User: The target is the TipAS antibiotic-recognition domain protein from Streptococcus: MKKKEKKEKKMRKSEEKKRQKELSYSWESSLIKESNKKWNSYSNTKQKAILEECENIFLEIANFQQVGIKTPEIKELLVRWHKFIQNFYEPSLEVLRGLGHTYADDERFRVKFEEIDPDLPDFLKSAIDYYVDELEDIWLQEQYDILENKSEL

The starting design is a 65-residue minibinder: MKKKEKKRKIFAAFILLAIITAAFQVLLRRKGLPPEEKEEILREFNKILDKIFEQFDEMEEELDQ

Modelled complex:
Amino acid sequence: MKKKEKKEKKMRKSEEKKRQKELSYSWESSLIKESNKKWNSYSNTKQKAILEECENIFLEIANFQQVGIKTPEIKELLVRWHKFIQNFYEPSLEVLRGLGHTYADDERFRVKFEEIDPDLPDFLKSAIDYYVDELEDIWLQEQYDILENKSEL
Amino acid sequence: MKKKEKKRKIFAAFILLAIITAAFQVLLRRKGLPPEEKEEILREFNKILDKIFEQFDEMEEELDQ
């Protein structure tokens, strides 16, 4: 009886792990499909403008590194970067932070940014971390304001 | 297609690949899979990425000639 229950529990756990793995692959495929659908809905003129904007954003960030990550100039460039991503996918703050880490810590991506400017990958990581930290703080303040209003009712 | 436009498309595809990579890593981190299984999934994902980067490098090399 005890041996049979352990075997059944192990079998259920294995099936749940397989289901979670399958859902992970399905979500990835769905993300790609939604991204492609949104992109293909744009005119050729808009697509070309978005591609040009993508290139310009990283060139401008590289050119303005000396002003510092905590400046309105860099923040405005990261707002443009964030909006560029939204043409394809609505990113969570965790995904945005992950992008900064991917740019700097994955050698395949890092070398492409180094071609623009050798300091750019590490600068992007730091600037995006700060940008996301600010957005998280704004979000937390908004949650406190909502809860405070509810407690007054 | 003009060389400049094709280079921009390759760069945009590279940036989109970074978005997919970051989104996938966030999703995988949230799953309750054993570390060994997560590592296996990441290894397969990285094999696909390596092949895609090889294709980008070939396309860029062709454009630079």

Where does it sit?

Model: The binder's first helix lies along a mostly helical site lined by the target's Phe58, Phe84, Phe88, Leu99, Tyr103, Phe109 and Phe113. Its second helix meets the target's Arg108 and Lys112. All structures and binding outcomes here come from computer models, not measurements.

User: Each round mutates the best design so far, beginning with this one. Before I order Ala18 to Leu, does it hurt binding?

Model: Yes, predicted binding suffers badly. Ala18, in the first helix, rests against the target's Tyr103 and Phe109. Leucine also reaches the target's Leu99, Thr102 and Phe113, but the binder's Glu5 and Lys9 lose their contacts. The extra bulk probably keeps the helix from seating properly.

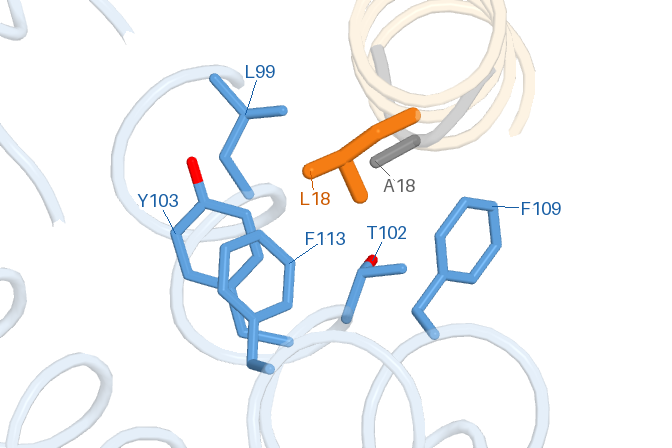
Ala18 to Leu near the target's Tyr103 and Phe109, with the old side chain gray, the new one orange and target residues blue. Each close-up shows one of several predicted models, with close polar atoms joined by dashes; only those that persist from model to model count as bonds in the text.

User: If I skip Phe14 to Ile with Asn46 to Asp, do I miss a better binder?

Model: No, the pair is predicted to bind about the same. In the first helix, Ile14 keeps the target's Phe109 and Lys112 but gives up Phe113. In the second, Asp46 turns a hydrogen bond with the target's Arg108 into a salt bridge. Their separate effects are unclear, and neither is kept.

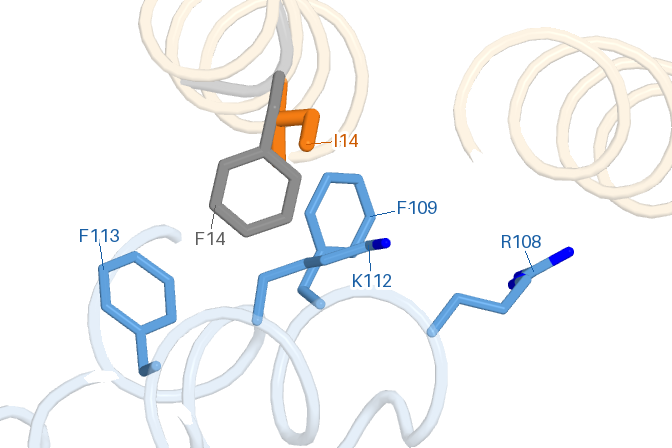
Phe14 to Ile beside the target's Phe109, Lys112 and Phe113.

User: Does the binder do better with Glu37 to Asp?

Model: No, about the same in the prediction. Glu37, in the second helix, has no lasting contact, and aspartate only grazes the target's Gln20. Shortening a peripheral acid seems to matter little.

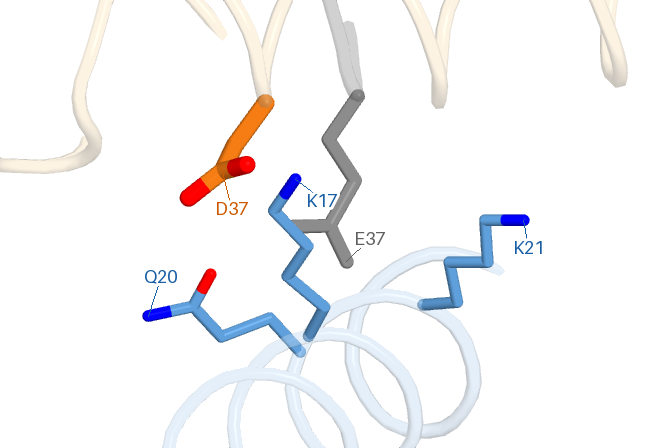
Glu37 to Asp near the target's Lys17, Gln20 and Lys21.

User: Tag Leu16 to Lys with Leu27 to Lys: better, worse or tie?

Model: Better, as modelled. Both are in the first helix. Lys16 preserves the leucine's contact with the target's Phe88 and adds a hydrogen bond to its Asn36. Lys27 lies against the target's Trp27, where leucine had no settled partner. Lysine's hydrocarbon stem and charged tip may suit these partly polar edges, though neither mutation can take sole credit. This becomes the best design so far.

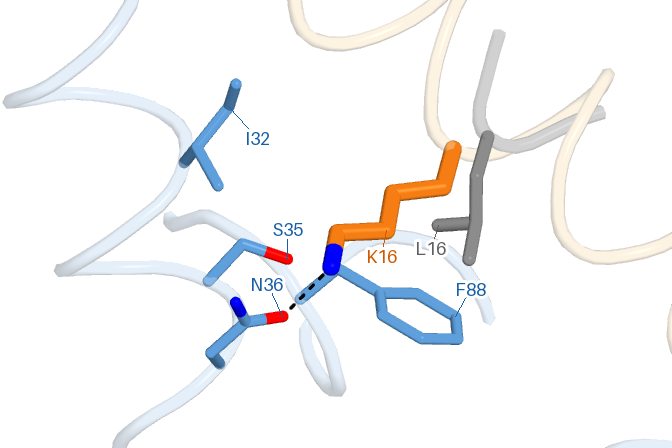
Leu16 to Lys beside the target's Asn36 and Phe88.

User: Which way does Leu49 to Gly shift affinity?

Model: Sharply downward, by the prediction. Leu49, in the second helix, leans on the target's Arg108, which glycine hardly reaches. The binder's Lys27 also loses the target's Trp27. Glycine removes packing and probably loosens the helix too.

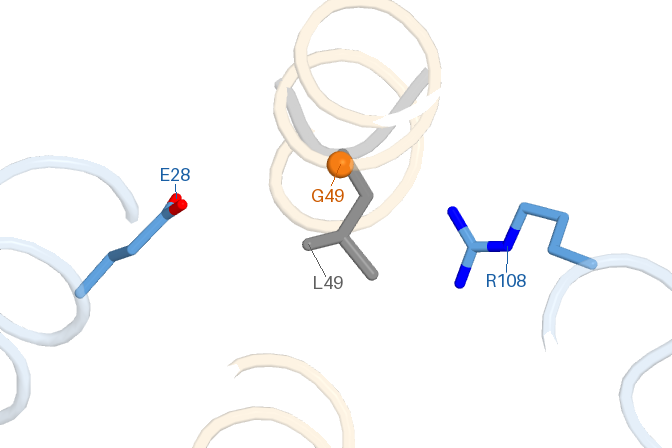
Leu49 to Gly with the target's Glu28 and Arg108.

User: Would ordering Ala18 to Phe cost me binding?

Model: Yes, the predicted loss is large. The ring keeps the target's Tyr103 and reaches its Phe58 and Phe113, but loses Phe109. The binder shifts, and its Arg8 loses a salt bridge to the target's Glu55. Together with the leucine result, this suggests little spare room here.

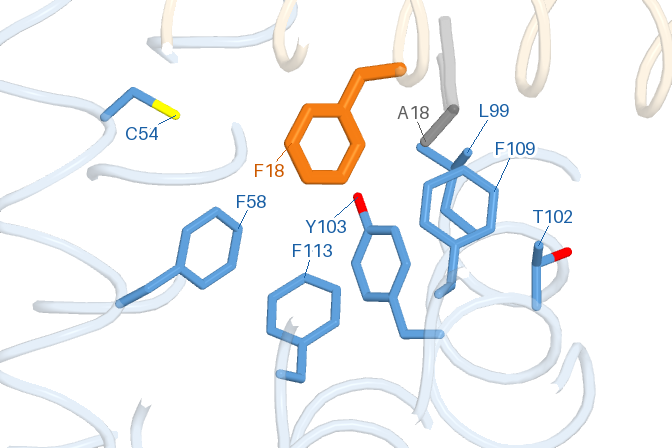
Ala18 to Phe among the target's Phe58, Tyr103, Phe109 and Phe113.

User: I'm tempted to drop Ile20 to Arg. Would I miss a better binder?

Model: No, drop it; predicted binding falls steeply. Ile20, in the first helix, nestles against the target's Leu31 and Ile32. With arginine, the model cannot place the binder reliably, so the new contacts are unknown. A charge plausibly fits that greasy patch poorly.

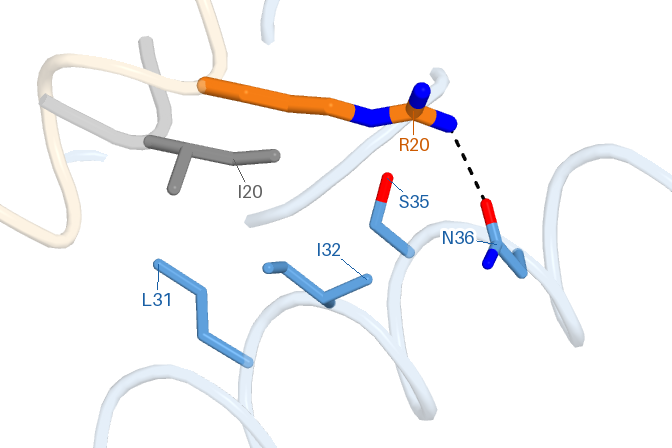
Ile20 to Arg near the target's Leu31 and Ile32.

User: Is binding better with Phe24 to Tyr and Leu49 to Ile?

Model: No, it is predicted to be much worse. Phe24, in the first helix, touches the target's Ser24, Trp27 and Leu31, whereas tyrosine retains only Trp27. Ile49 still meets the target's Arg108. The added hydroxyl may disturb the ring's fit, but this pair cannot isolate the cause.

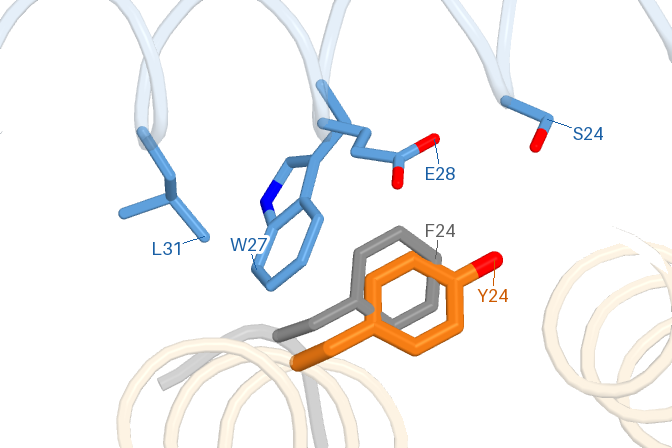
Phe24 to Tyr beside the target's Ser24, Trp27 and Leu31.

User: Better, worse or tie for Ala22 to Val with Glu40 to Arg?

Model: A predicted tie. Val22, in the first helix, keeps alanine's contacts with the target's Gly98 and Leu99 and adds Val95 and Thr102. In the second helix, Arg40 loses glutamate's contact with the target's Gln20. Other contacts rearrange without a net gain.

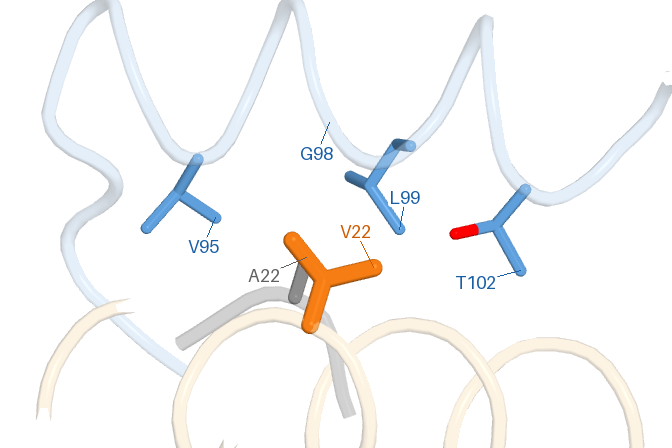
Ala22 to Val among the target's Val95, Gly98, Leu99 and Thr102.

User: Predict the direction for Leu49 to Ile with Asp57 to Asn.

Model: Neither direction; affinity is likely unchanged. Ile49 only brushes the target's Arg108. Further along the second helix, Asn57 hydrogen-bonds to the target's Lys112, where aspartate has no persistent contact in the current model. Isoleucine's being tolerated here points to Tyr24 for the earlier loss, unless Asn57 compensates.

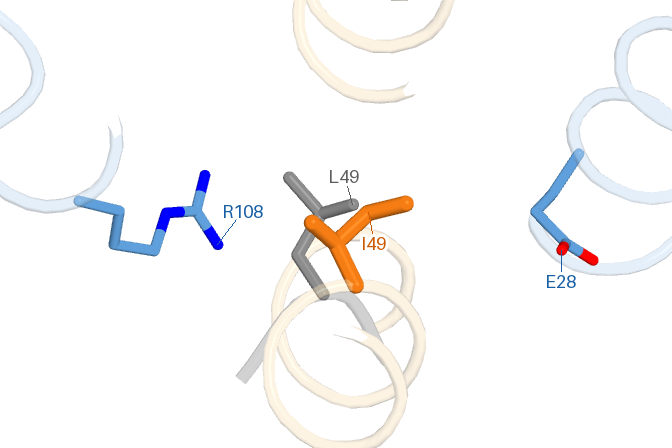
Leu49 to Ile with the target's Glu28 and Arg108.

User: Before I order Ile19 to Ala with Lys31 to Met, do they hurt binding?

Model: No, the predicted effect is essentially neutral. Ile19, in the first helix, contacts the target's Ile85, Phe88, Tyr89 and Leu99. Alanine keeps the aromatic partners and gains a backbone hydrogen bond to Tyr89. Met31, in the loop, loses lysine's contact with the target's Trp27. The contacts don't explain why shedding this packing costs so little.

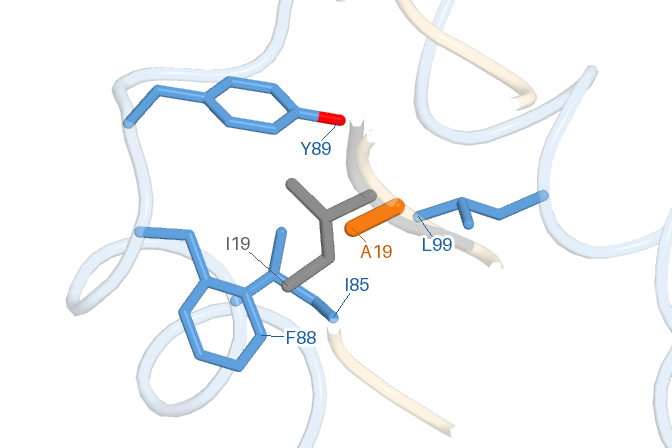
Ile19 to Ala among the target's Ile85, Phe88, Tyr89 and Leu99.

User: Would leaving out Glu40 to Arg on its own mean missing a better binder?

Model: No, it is expected to bind about the same. Arginine again lets go of the target's Gln20 and finds no stable replacement. That contact appears dispensable, which suggests Val22 is roughly neutral too.

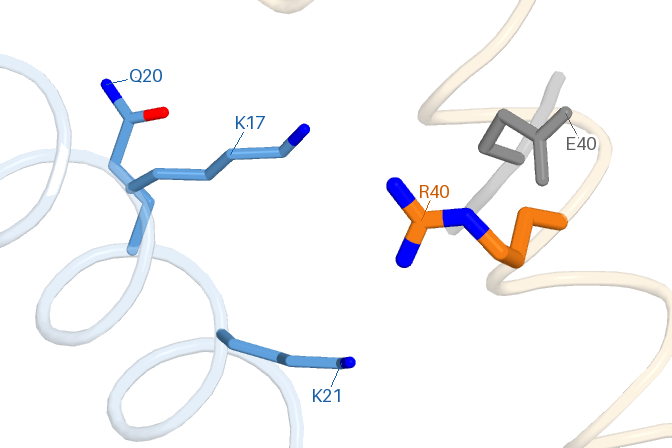
Glu40 to Arg near the target's Lys17, Gln20 and Lys21.

User: Does Ala22 to Arg bind the target better?

Model: No, it is predicted to be worse. Arginine keeps the target's Gly98 and Leu99, reaches Val95, and hydrogen-bonds to Thr102 and the Gly98 backbone. However, the binder's Ala18, Ile20 and Thr21 lose contacts. A site that accepts valine may be unable to take arginine without disturbing the neighbors.

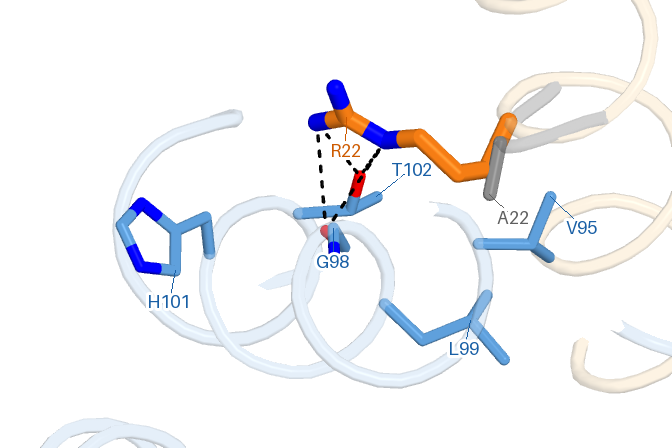
Ala22 to Arg near the target's Val95, Gly98, Leu99 and Thr102.

User: How would you tag Arg8 to Gln with Ile48 to Val?

Model: As a tie in the model. Early in the first helix, Gln8 trades salt bridges with the target's Glu52 and Glu55 for a hydrogen bond to Glu55. Val48, in the second helix, keeps the target's Glu28 and adds Tyr25. Those salt bridges may be worth little, or valine may offset their loss.

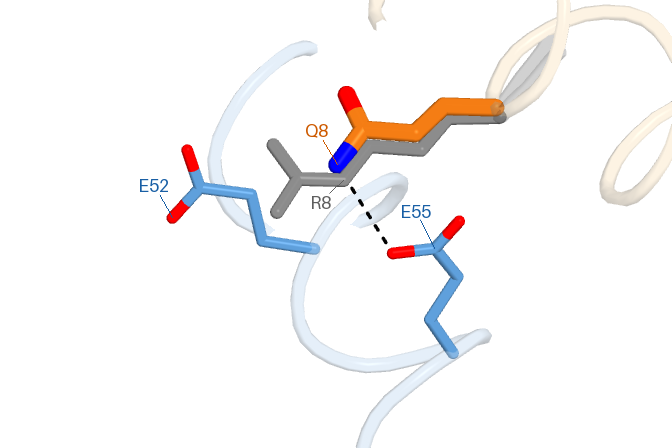
Arg8 to Gln beside the target's Glu52 and Glu55.

User: Where does affinity go with Ile15 to Met and Ala23 to Met?

Model: It likely stays level. Both lie in the first helix. Met15 meets the same target residues as isoleucine: Cys54, Phe58, Phe84 and Phe113. Met23 adds the target's Val95 to Leu31 and Tyr89, while nearby binder residues lose contacts. Flexible, nonpolar methionine seems to fit without improving anything.

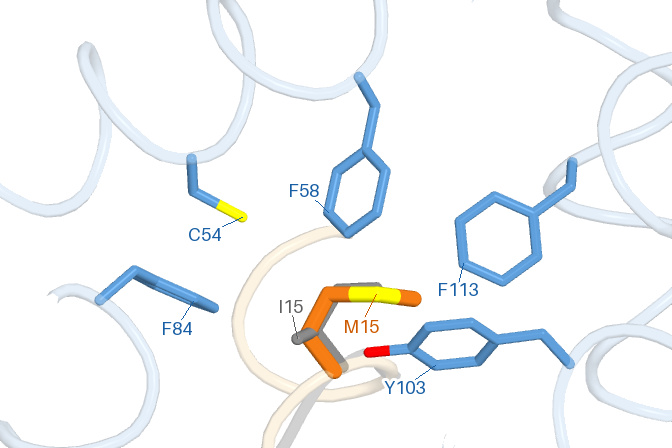
Ile15 to Met among the target's Cys54, Phe58, Phe84 and Phe113.

User: If I order Lys16 to Arg, does binding suffer?

Model: No, predicted binding is about the same. Arginine keeps the target's Phe88 and Asn36 and adds a hydrogen bond to its Ser35. Either long, basic side chain appears to serve, so lysine stays.

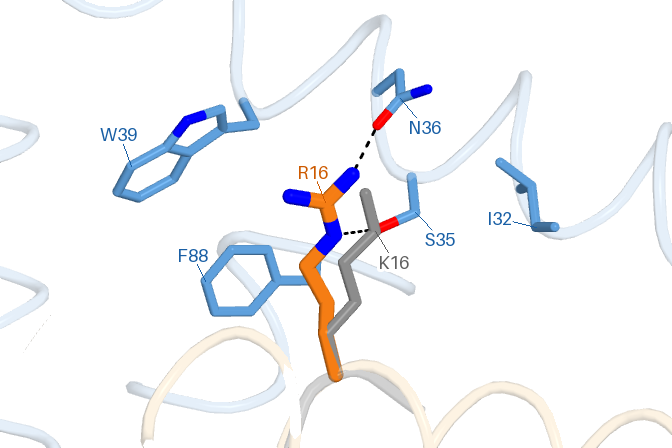
Lys16 to Arg beside the target's Ser35, Asn36 and Phe88.

User: Suppose I drop Phe14 to Ile on its own. Do I miss a better binder?

Model: Yes, keep it; it is predicted to bind better and becomes the best design so far. In the design carrying Lys16 and Lys27, Phe14 touches only the target's Lys112. Isoleucine meets Phe109 as well, and the binder's Phe53 gains Lys112, suggesting that the smaller side chain lets both helices settle. The earlier tie could reflect either the accompanying Asp46 or the absence of the lysines.

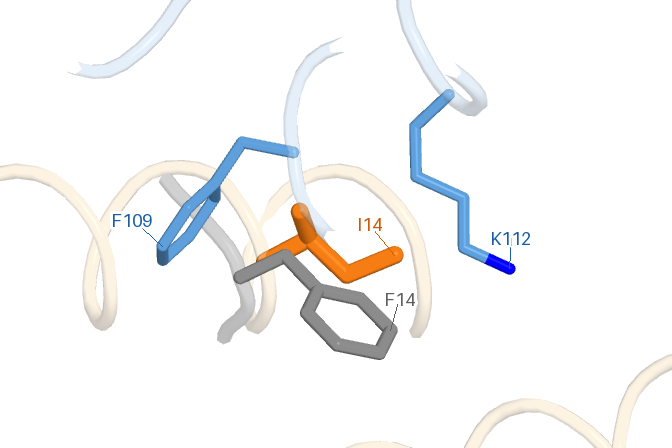
Phe14 to Ile beside the target's Phe109 and Lys112.

User: Which design is best overall?

Model: The one carrying Phe14 to Ile, Leu16 to Lys and Leu27 to Lys. It is predicted to bind better than the start, with a confidently modelled interface: MKKKEKKRKIFAAIIKLAIITAAFQVKLRRKGLPPEEKEEILREFNKILDKIFEQFDEMEEELDQ

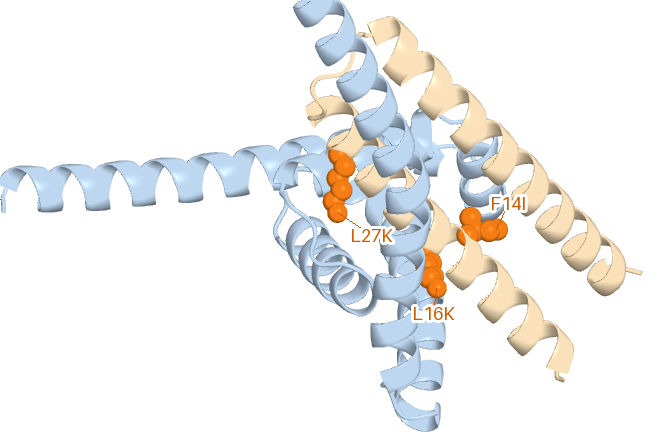
The final complex, with the target pale blue, the binder pale orange and side chains that differ from the start as orange spheres.

User: So what does this target want from a binder?

Model: The predictions favor a closely fitting, nonpolar first helix. Binder positions 11, 15 and 19 cover the target's aromatic lining, though Met15 and Ala19 are each tolerated within a pair of mutations. Position 14 favors isoleucine, at least alongside Lys16 and Lys27. Position 18 favors alanine, and 22 alanine or valine. Ile20 and Phe24 are best retained against the target's patch from Trp27 to Ile32.

At the edges, the models favor the lysine pair at binder positions 16 and 27, with arginine also acceptable at 16. The binder's Arg29 and Arg30 pair with the target's Glu94, though their importance is untested. On the second helix, Asn46, Asp50, Phe53 and a nonpolar side chain at 49 hold the target's Arg108.

The predictions argue against bulk at binder position 18, arginine at 20 or 22, glycine at 49 and probably tyrosine at 24. Extra contacts at one position seem to offer little when they unseat the rest of the helix.